Antibody Fv variants against an albumin domain

The target is a domain of albumin from Pongo abelii: RGVFRRDAHKSEVAHRFKDLGEEKFKALVLIAFAQYLQQCPFEDHVKLVNEVTEFAKTCVADESAENCDKSLHTLFGDKLCTVATLRETYGEMADCCAKQEPERNECFLQHKDDNPNLPRLVRPEVDVMCTAFHDNEETFLKKYLYEIARRHPYFYAPELLFFAVRYKAAFTECCQAADKAACLLPKLDELR

The starting Fv, numbered sequentially along its heavy chain (HC) and light chain (LC), is: VH: EVQLVQSGAEVKKPGASVKVSCKASGYTFTKYYMHWVRQAPGQGLEWIGGIRPRDGETKYRQKFQGRVTMTADTSTSTVYMELSSLRSEDTAVYYCARPKGQISDPFSGPALAVWGQGTLVTVSS VL: DVQVTQSPSSLSASVGDRVTITCRSSQSDLNLFGLQDFSWYLHKPGKAPQLLIYGASSKASGVPDRFSGSGSGTDFTLTISSLQPEDFATYYCMQYFVTLYTFGQGTKVEIK

Computed backbone of the complex, before any changes:
Amino acid sequence: RGVFRRDAHKSEVAHRFKDLGEEKFKALVLIAFAQYLQQCPFEDHVKLVNEVTEFAKTCVADESAENCDKSLHTLFGDKLCTVATLRETYGEMADCCAKQEPERNECFLQHKDDNPNLPRLVRPEVDVMCTAFHDNEETFLKKYLYEIARRHPYFYAPELLFFAVRYKAAFTECCQAADKAACLLPKLDELR
Amino acid sequence: EVQLVQSGAEVKKPGASVKVSCKASGYTFTKYYMHWVRQAPGQGLEWIGGIRPRDGETKYRQKFQGRVTMTADTSTSTVYMELSSLRSEDTAVYYCARPKGQISDPFSGPALAVWGQGTLVTVSS
Amino acid sequence: DVQVTQSPSSLSASVGDRVTITCRSSQSDLNLFGLQDFSWYLHKPGKAPQLLIYGASSKASGVPDRFSGSGSGTDFTLTISSLQPEDFATYYCMQYFVTLYTFGQGTKVEIK
Repeated sequence: RGVFRRDAHKSEVAHRFKDLGEEKFKALVLIAFAQYLQQCPFEDHVKLVNEVTEFAKTCVADESAENCDKSLHTLFGDKLCTVATLRETYGEMADCCAKQEPERNECFLQHKDDNPNLPRLVRPEVDVMCTAFHDNEETFLKKYLYEIARRHPYFYAPELLFFAVRYKAAFTECCQAADKAACLLPKLDELR
Repeated sequence: EVQLVQSGAEVKKPGASVKVSCKASGYTFTKYYMHWVRQAPGQGLEWIGGIRPRDGETKYRQKFQGRVTMTADTSTSTVYMELSSLRSEDTAVYYCARPKGQISDPFSGPALAVWGQGTLVTVSS
Repeated sequence: DVQVTQSPSSLSASVGDRVTITCRSSQSDLNLFGLQDFSWYLHKPGKAPQLLIYGASSKASGVPDRFSGSGSGTDFTLTISSLQPEDFATYYCMQYFVTLYTFGQGTKVEIK
């Protein structure tokens, strides 16, 4: 279909939501928040993702609704600056909130911590991972994205999501295999 | 005032190697990919590959795999592209180019916004 | 690998004409991530390429209003609404897909 919606005339966030679909949109937003707020727990990020997703749905329904015409940088920065713990946990990054775009976003990017001093991820036993994958696939995969994103704030987020699709494929294939470990471990090693 | 300044023109014989440099200034070098694009006489633009300066991870177009090596020196904010086993078909202007968006910025796309001035590499007997 | 076919390969037009250049990709613009990954460049002899349009339709800084981009999926268009003498150049589209950059063959625009 050749029909195209221009971001400059309407809602950029609505356009991104339509292009990605809800699940990919939520994953990308999760990655973005995890890369900026690297010390916030997973549950807080899930809450932020849900709030942004509901706003995006409002803009899909009515592109002229309040704030729907703002750029993604502006919307993301405004949301980031409303996080209650920002001043308490991220001191210098919170100072960025006094700036206007584009300087605000540049300020945020400069304060990302390339070495966040987070515990090394310990890979559980294969049977434990496969059980978690079967019990709640969505949470298992989103927790993976969160843990990787917060440790790698400089990875291009869409590429990280691409690797997550391959991660899911590995579990989908190998957790059904006769020798789950022989199937899964090599695939996980390639993805790291 | 973001700038990419490349090394000067090179004349090489077939079978030799060439190493072109691209010095970046005016921005945080390690927060952006760097790419190389060339144009042979009478031809279009052709992407060669790119590098992530922070850790040196590279991606090359398949036709250059095995002949190209890209490296980065973060202390001098300089990227290098070395092309080996040169052929007459490698005669071209070689450009370094930086994306519009930082590596970590999910809302900026990969379009190549900043370009070096180009380096003519001539391969002749 | 992604193939990007650009047409026409050349055209001649008069000052004031509306010019349209098209690109068609073998791979849908909507990649796994839904990002706008199509851009347009201007290239004059002896000069570095210059970004005109990014994200399929967004003008780069300093680009005149007569330039516009449109399209989605596999079909993309650059339009110059009123050709000026300084628009004599070769134009390239480029698609980014899964870490790879693919340029169209180029369209040479000559002023009559």

Every structure and binding outcome described here is a computational prediction, not a measurement.

Mutant 1. HC F107A scores below the starting design, which remains the parent (the best design so far). The phenylalanine, in CDR-H3, rests against albumin's helical residues L72, H73 and F76. With alanine, no reliable binding mode emerges, probably because a methyl group cannot cover this largely hydrophobic patch.

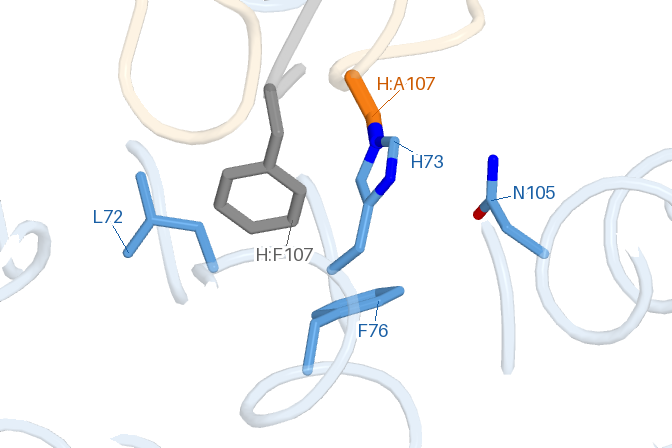
HC F107A beside albumin L72, H73 and F76, with the old side chain gray, the new one orange and target residues blue. Dashes in these pictures mark polar contacts in a single prediction; the text follows the consensus of the predictions, so the two can differ.

Mutant 2. HC F107Y also ranks worse than the parent. Tyrosine keeps the ring that meets albumin L72, H73 and F76, yet the Fv's placement becomes uncertain. The added hydroxyl may be costly to bury or may not fit.

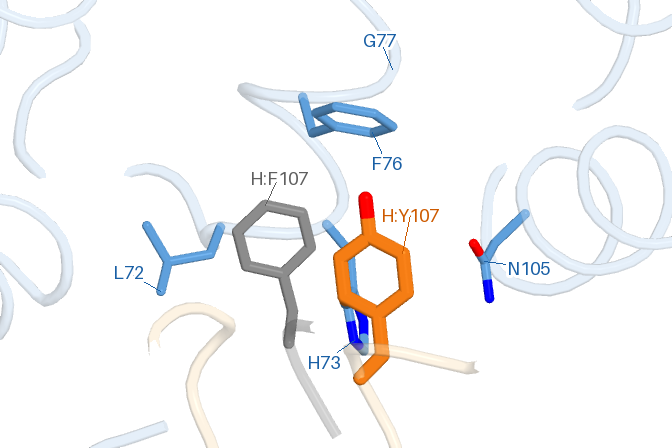
HC F107Y with albumin L72, H73, F76, G77 and N105.

Mutant 3. LC G34D with LC Q36R is predicted to be harmless but no better, and is not kept. In the parent, these CDR-L1 residues only graze albumin, the glycine at D19 and L20 and the glutamine at R16. The Fv shifts and neither new charge finds a lasting partner, suggesting that both positions are peripheral.

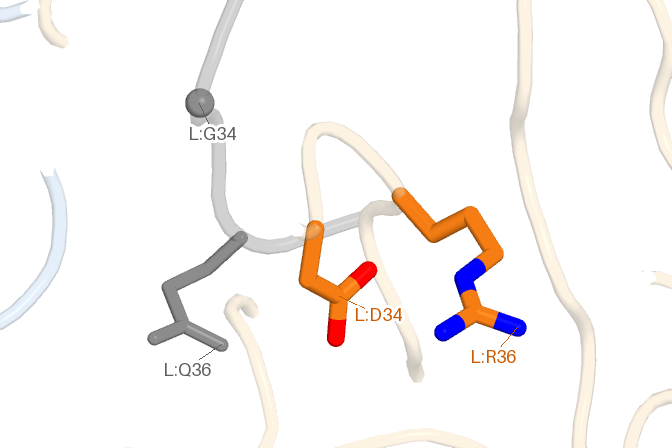
LC G34D and LC Q36R, with the old binder overlaid on the new pose and no albumin residue near enough to draw.

Mutant 4. HC S104A is predicted to bind better and becomes the parent. Alanine gives up the serine's side-chain hydrogen bond to albumin K112, but retains the backbone bond to K112 and the packing against K112 and Y154, so the hydroxyl appears dispensable. As the Fv moves, LC D37 gains a hydrogen bond to albumin Y156, and LC V98 leaves albumin F162.

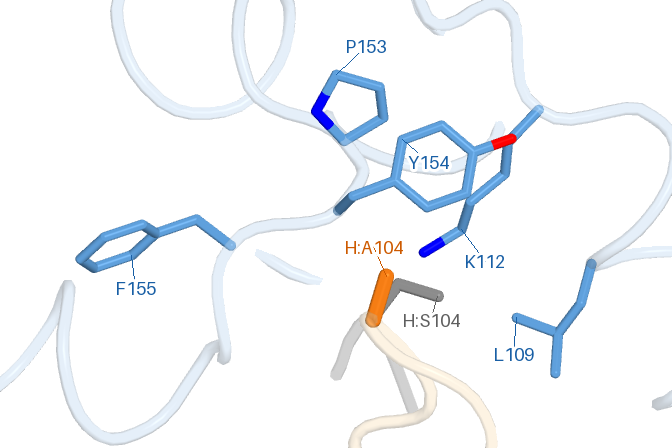
HC S104A among albumin L109, K112, P153, Y154 and F155.

Mutant 5. LC Y96L scores above the parent and is carried forward. The CDR-L3 tyrosine lies against albumin Y156 and hydrogen-bonds to E159, whereas leucine only brushes Y156. Those losses do not explain the gain. The smaller residue may allow better seating: among other changes, HC I103 moves from albumin Y154 to Y156, HC R54 meets albumin D114, and LC L35 gains a backbone hydrogen bond to albumin D19.

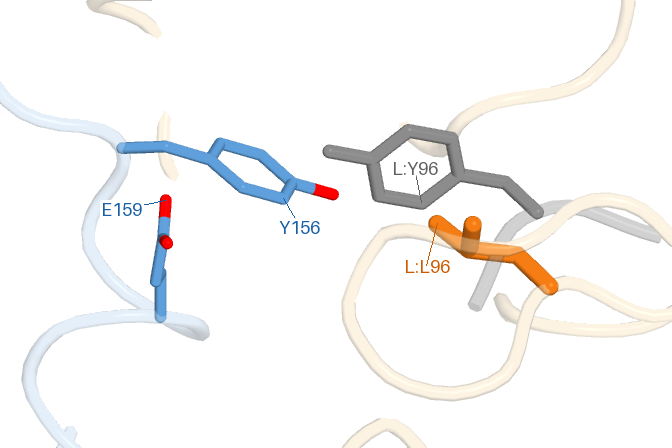
LC Y96L near albumin Y156 and E159.

Mutant 6. LC L35T ranks about level with the parent, which stays. Leucine contacts albumin H15 and D19 and makes the backbone bond to D19, while threonine holds no stable contact. Gains in the shifted complex, including LC L30 against albumin K24, may offset the losses.

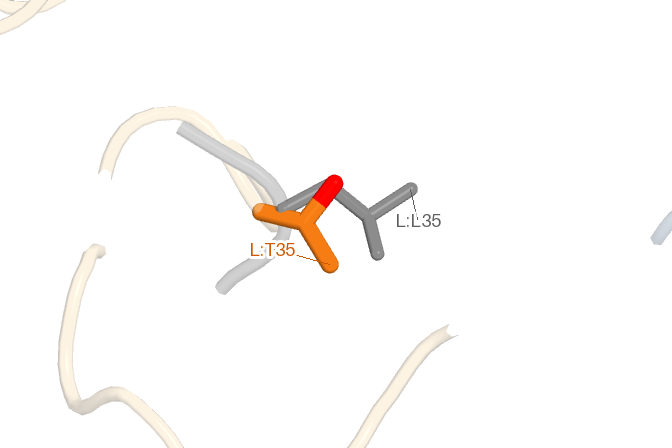
LC L35T, with the old binder superposed on the new pose and no albumin residue within drawing range.

Mutant 7. HC I103F with HC D105E is predicted to bind far worse. In the parent, the isoleucine touches albumin Y156, while the aspartate hydrogen-bonds to albumin H73 and N105 and lies against H73 and L109. The mutant cannot be placed reliably. A bulkier ring or an overlong acid could disturb the fit of CDR-H3, but their effects are not separated.

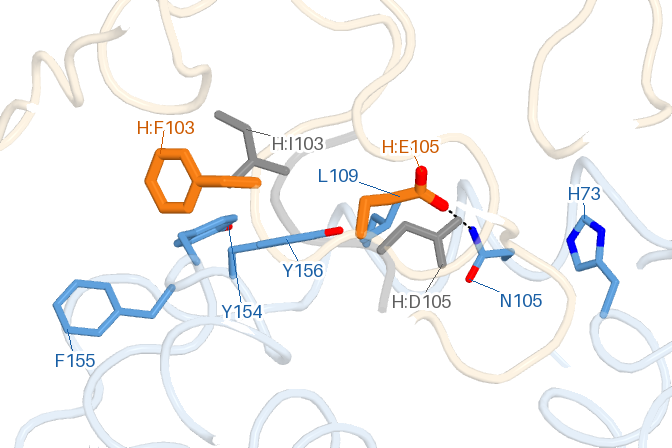
HC I103F and HC D105E with albumin H73, N105, L109 and Y154 to Y156.

Mutant 8. LC L35H with LC T99S scores about the same as the parent and is set aside. Histidine loses the leucine's contacts with albumin H15 and D19, and serine only skims albumin E159, where threonine packs. The Fv shifts, and LC D29 gains a salt bridge to albumin R16. As in mutant 6, LC L35 seems replaceable.

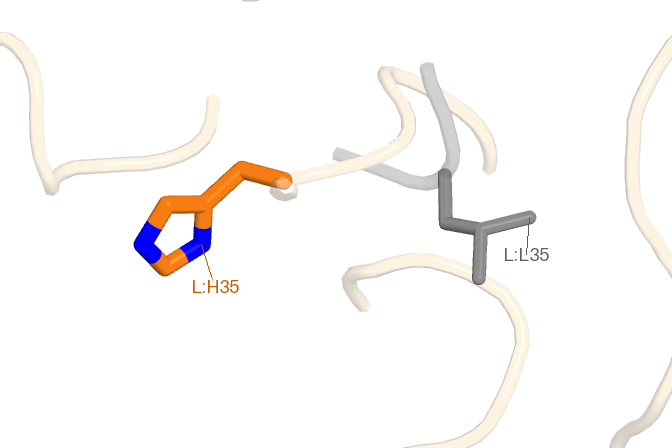
LC L35H, with the old binder overlaid on the new pose and no albumin residue close enough to show.

Mutant 9. HC F107Q with LC F33D underperforms the parent by a wide margin in silico. Polar groups replace two rings, the HC one on albumin L72, H73 and F76 and the LC one on albumin P158, and no dependable complex results. Lost hydrophobic packing is a likely cause, though each swap's share is unknown.

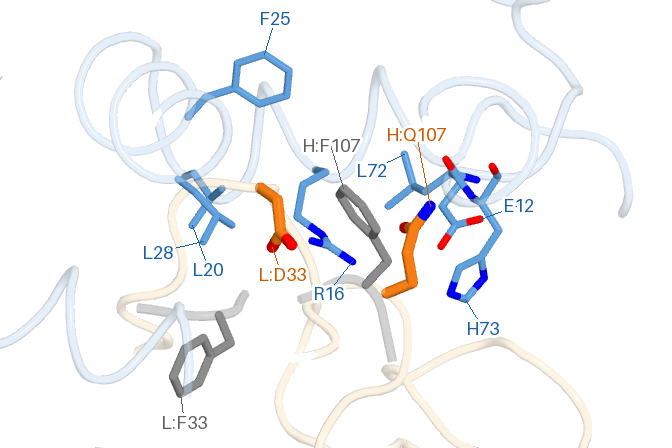
HC F107Q and LC F33D, overlaid on the earlier design's pose, with albumin residues including R16, L20, L28, L72 and H73.

Mutant 10. HC K59R with HC P106G is predicted to be harmful. Arginine forms a salt bridge with albumin E159, which lysine scarcely reaches, but glycine gives up the proline's packing against albumin A32 and Y36, and the Fv shifts. Lost packing and a more flexible CDR-H3 may outweigh the new charge pair, although neither swap is tested alone.

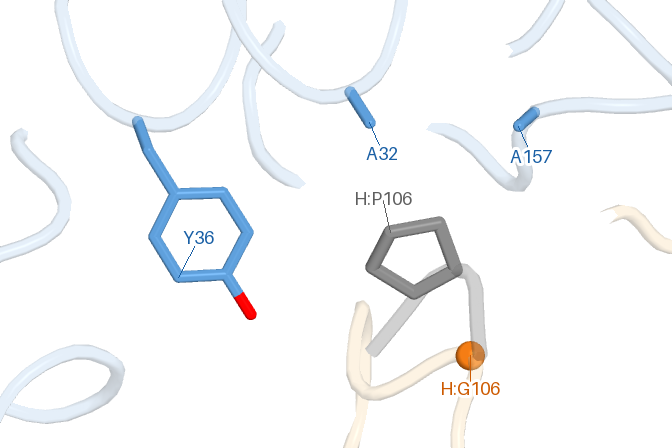
HC P106G beside albumin A32, Y36 and A157.

Mutant 11. LC V98K scores far below the parent. Valine sits against albumin F162 in the current parent, whereas lysine finds no persistent partner. LC F33 reaches albumin F162 in the shifted complex, but HC I103 loses albumin Y156. A long, charged side chain seems poorly suited to this aromatic surface.

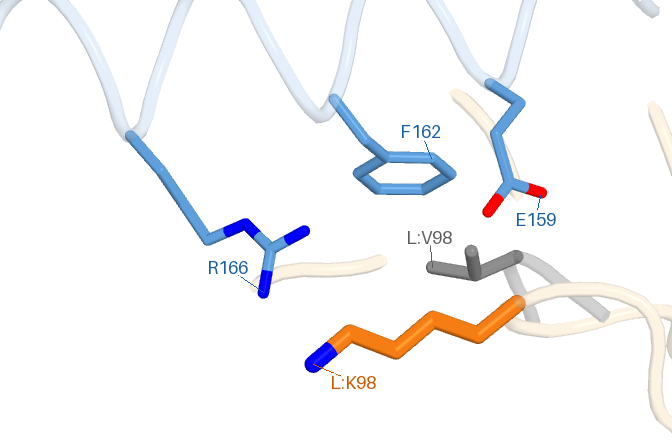
LC V98K with albumin E159, F162 and R166.

Mutant 12. HC K31Q with HC F107H ranks far worse. Glutamine loses only the lysine's glancing contacts with albumin L109 and Q110. Histidine keeps albumin H73 and F76 but trades L72 for N105, and HC D105 loses its hydrogen bond to albumin H73. The smaller, more polar ring is the likelier cause, though the pairing leaves this open.

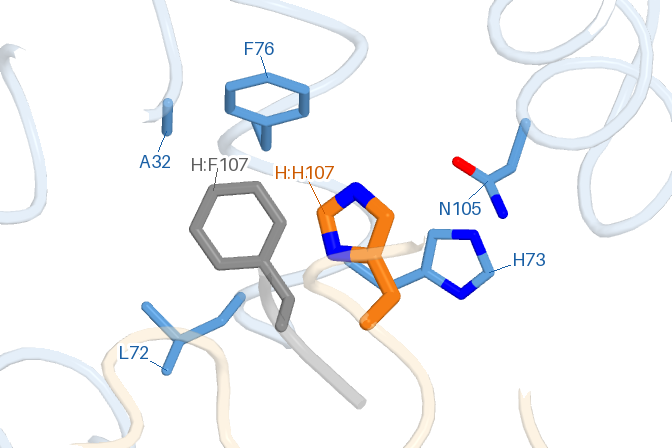
HC F107H among albumin A32, L72, H73, F76 and N105.

Mutant 13. HC P106M is predicted to bind worse. Methionine keeps the proline's contact with albumin A32 but exchanges Y36 for A157, and HC D105 comes away from albumin H73. Together with mutant 10, this suggests that proline helps by shaping the loop as well as by packing.

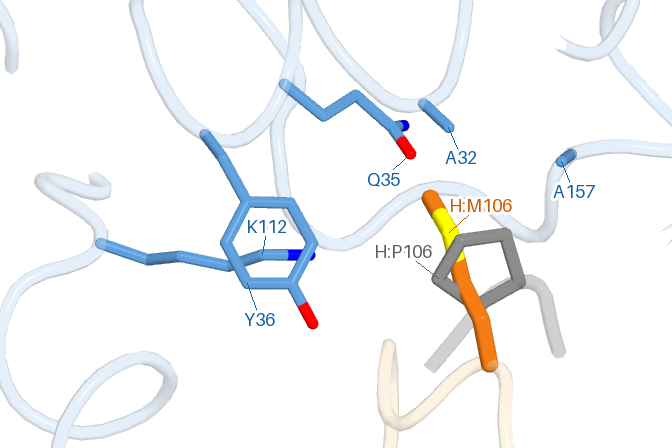
HC P106M with albumin A32, Q35, Y36, K112 and A157.

Mutant 14. HC F107S is predicted to be very harmful. Without the ring against albumin L72, H73 and F76, the Fv has no well-defined placement. Serine is presumably both too small and too polar for the patch.

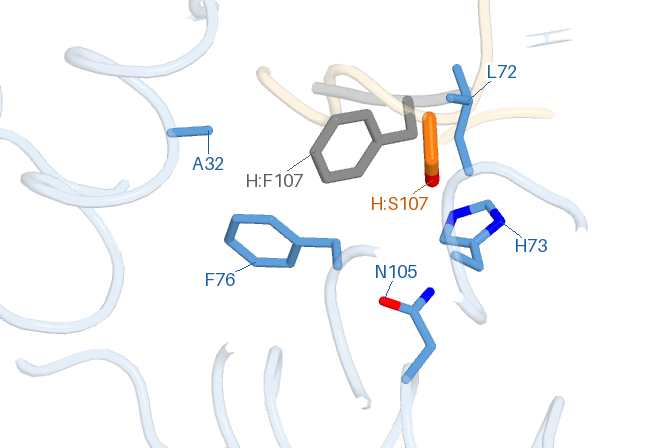
HC F107S, overlaid on the earlier design's pose, with albumin A32, L72, H73, F76 and N105.

Mutant 15. HC P99R with HC F107W far outperforms the parent in silico, and both swaps are kept. Where proline has no stable contact, arginine lies against albumin Y156 and hydrogen-bonds to it. Tryptophan retains albumin L72, H73 and F76 and extends to the nonpolar L28, V29 and A32. As the Fv shifts, HC Y33 hydrogen-bonds to albumin E159 and HC S108 gains a backbone bond to albumin Y156, while LC contacts with albumin R16 and D19 are lost. Either swap could contribute, and neither can be credited alone.

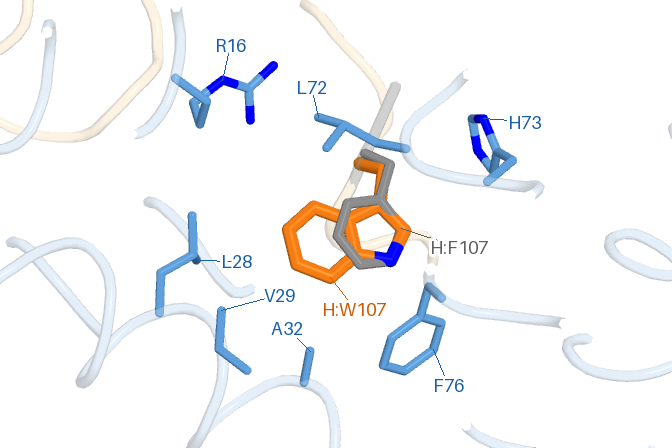
HC F107W with albumin R16, L28, V29, A32, L72, H73 and F76.

The best design is mutant 15, which carries HC P99R, HC S104A, HC F107W and LC Y96L. It ranks far better than the start, and its interface is predicted with confidence.

Final sequence: VH: EVQLVQSGAEVKKPGASVKVSCKASGYTFTKYYMHWVRQAPGQGLEWIGGIRPRDGETKYRQKFQGRVTMTADTSTSTVYMELSSLRSEDTAVYYCARRKGQIADPWSGPALAVWGQGTLVTVSS VL: DVQVTQSPSSLSASVGDRVTITCRSSQSDLNLFGLQDFSWYLHKPGKAPQLLIYGASSKASGVPDRFSGSGSGTDFTLTISSLQPEDFATYYCMQLFVTLYTFGQGTKVEIK

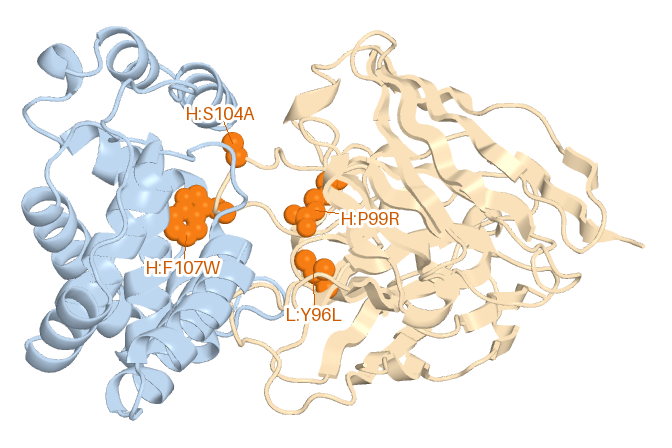
The whole final complex, with albumin pale blue, the Fv pale orange and side chains that differ from the start as orange spheres.

Against this target, the predictions favor an interface carried by CDR-H3, with a large, mostly nonpolar ring at HC 107 on albumin L72, H73 and F76. Phenylalanine serves, and tryptophan ranks best when paired with HC R99 on albumin Y156. They also favor rigid HC P106 on albumin A32 and Y36, and small HC A104 at albumin K112. The best design retains the short acid HC D105, bonded to albumin H73 and N105, and aliphatic HC I103 on albumin F155 and Y156. On the LC, the predictions prefer nonpolar valine at 98 against albumin F162 and leucine over tyrosine at 96, while LC 34 to 36 tolerate the swaps tried. They disfavor small or polar residues, including tyrosine, at HC 107, flexible replacements for HC P106, enlarging HC 103 and 105 together, and lysine at LC 98.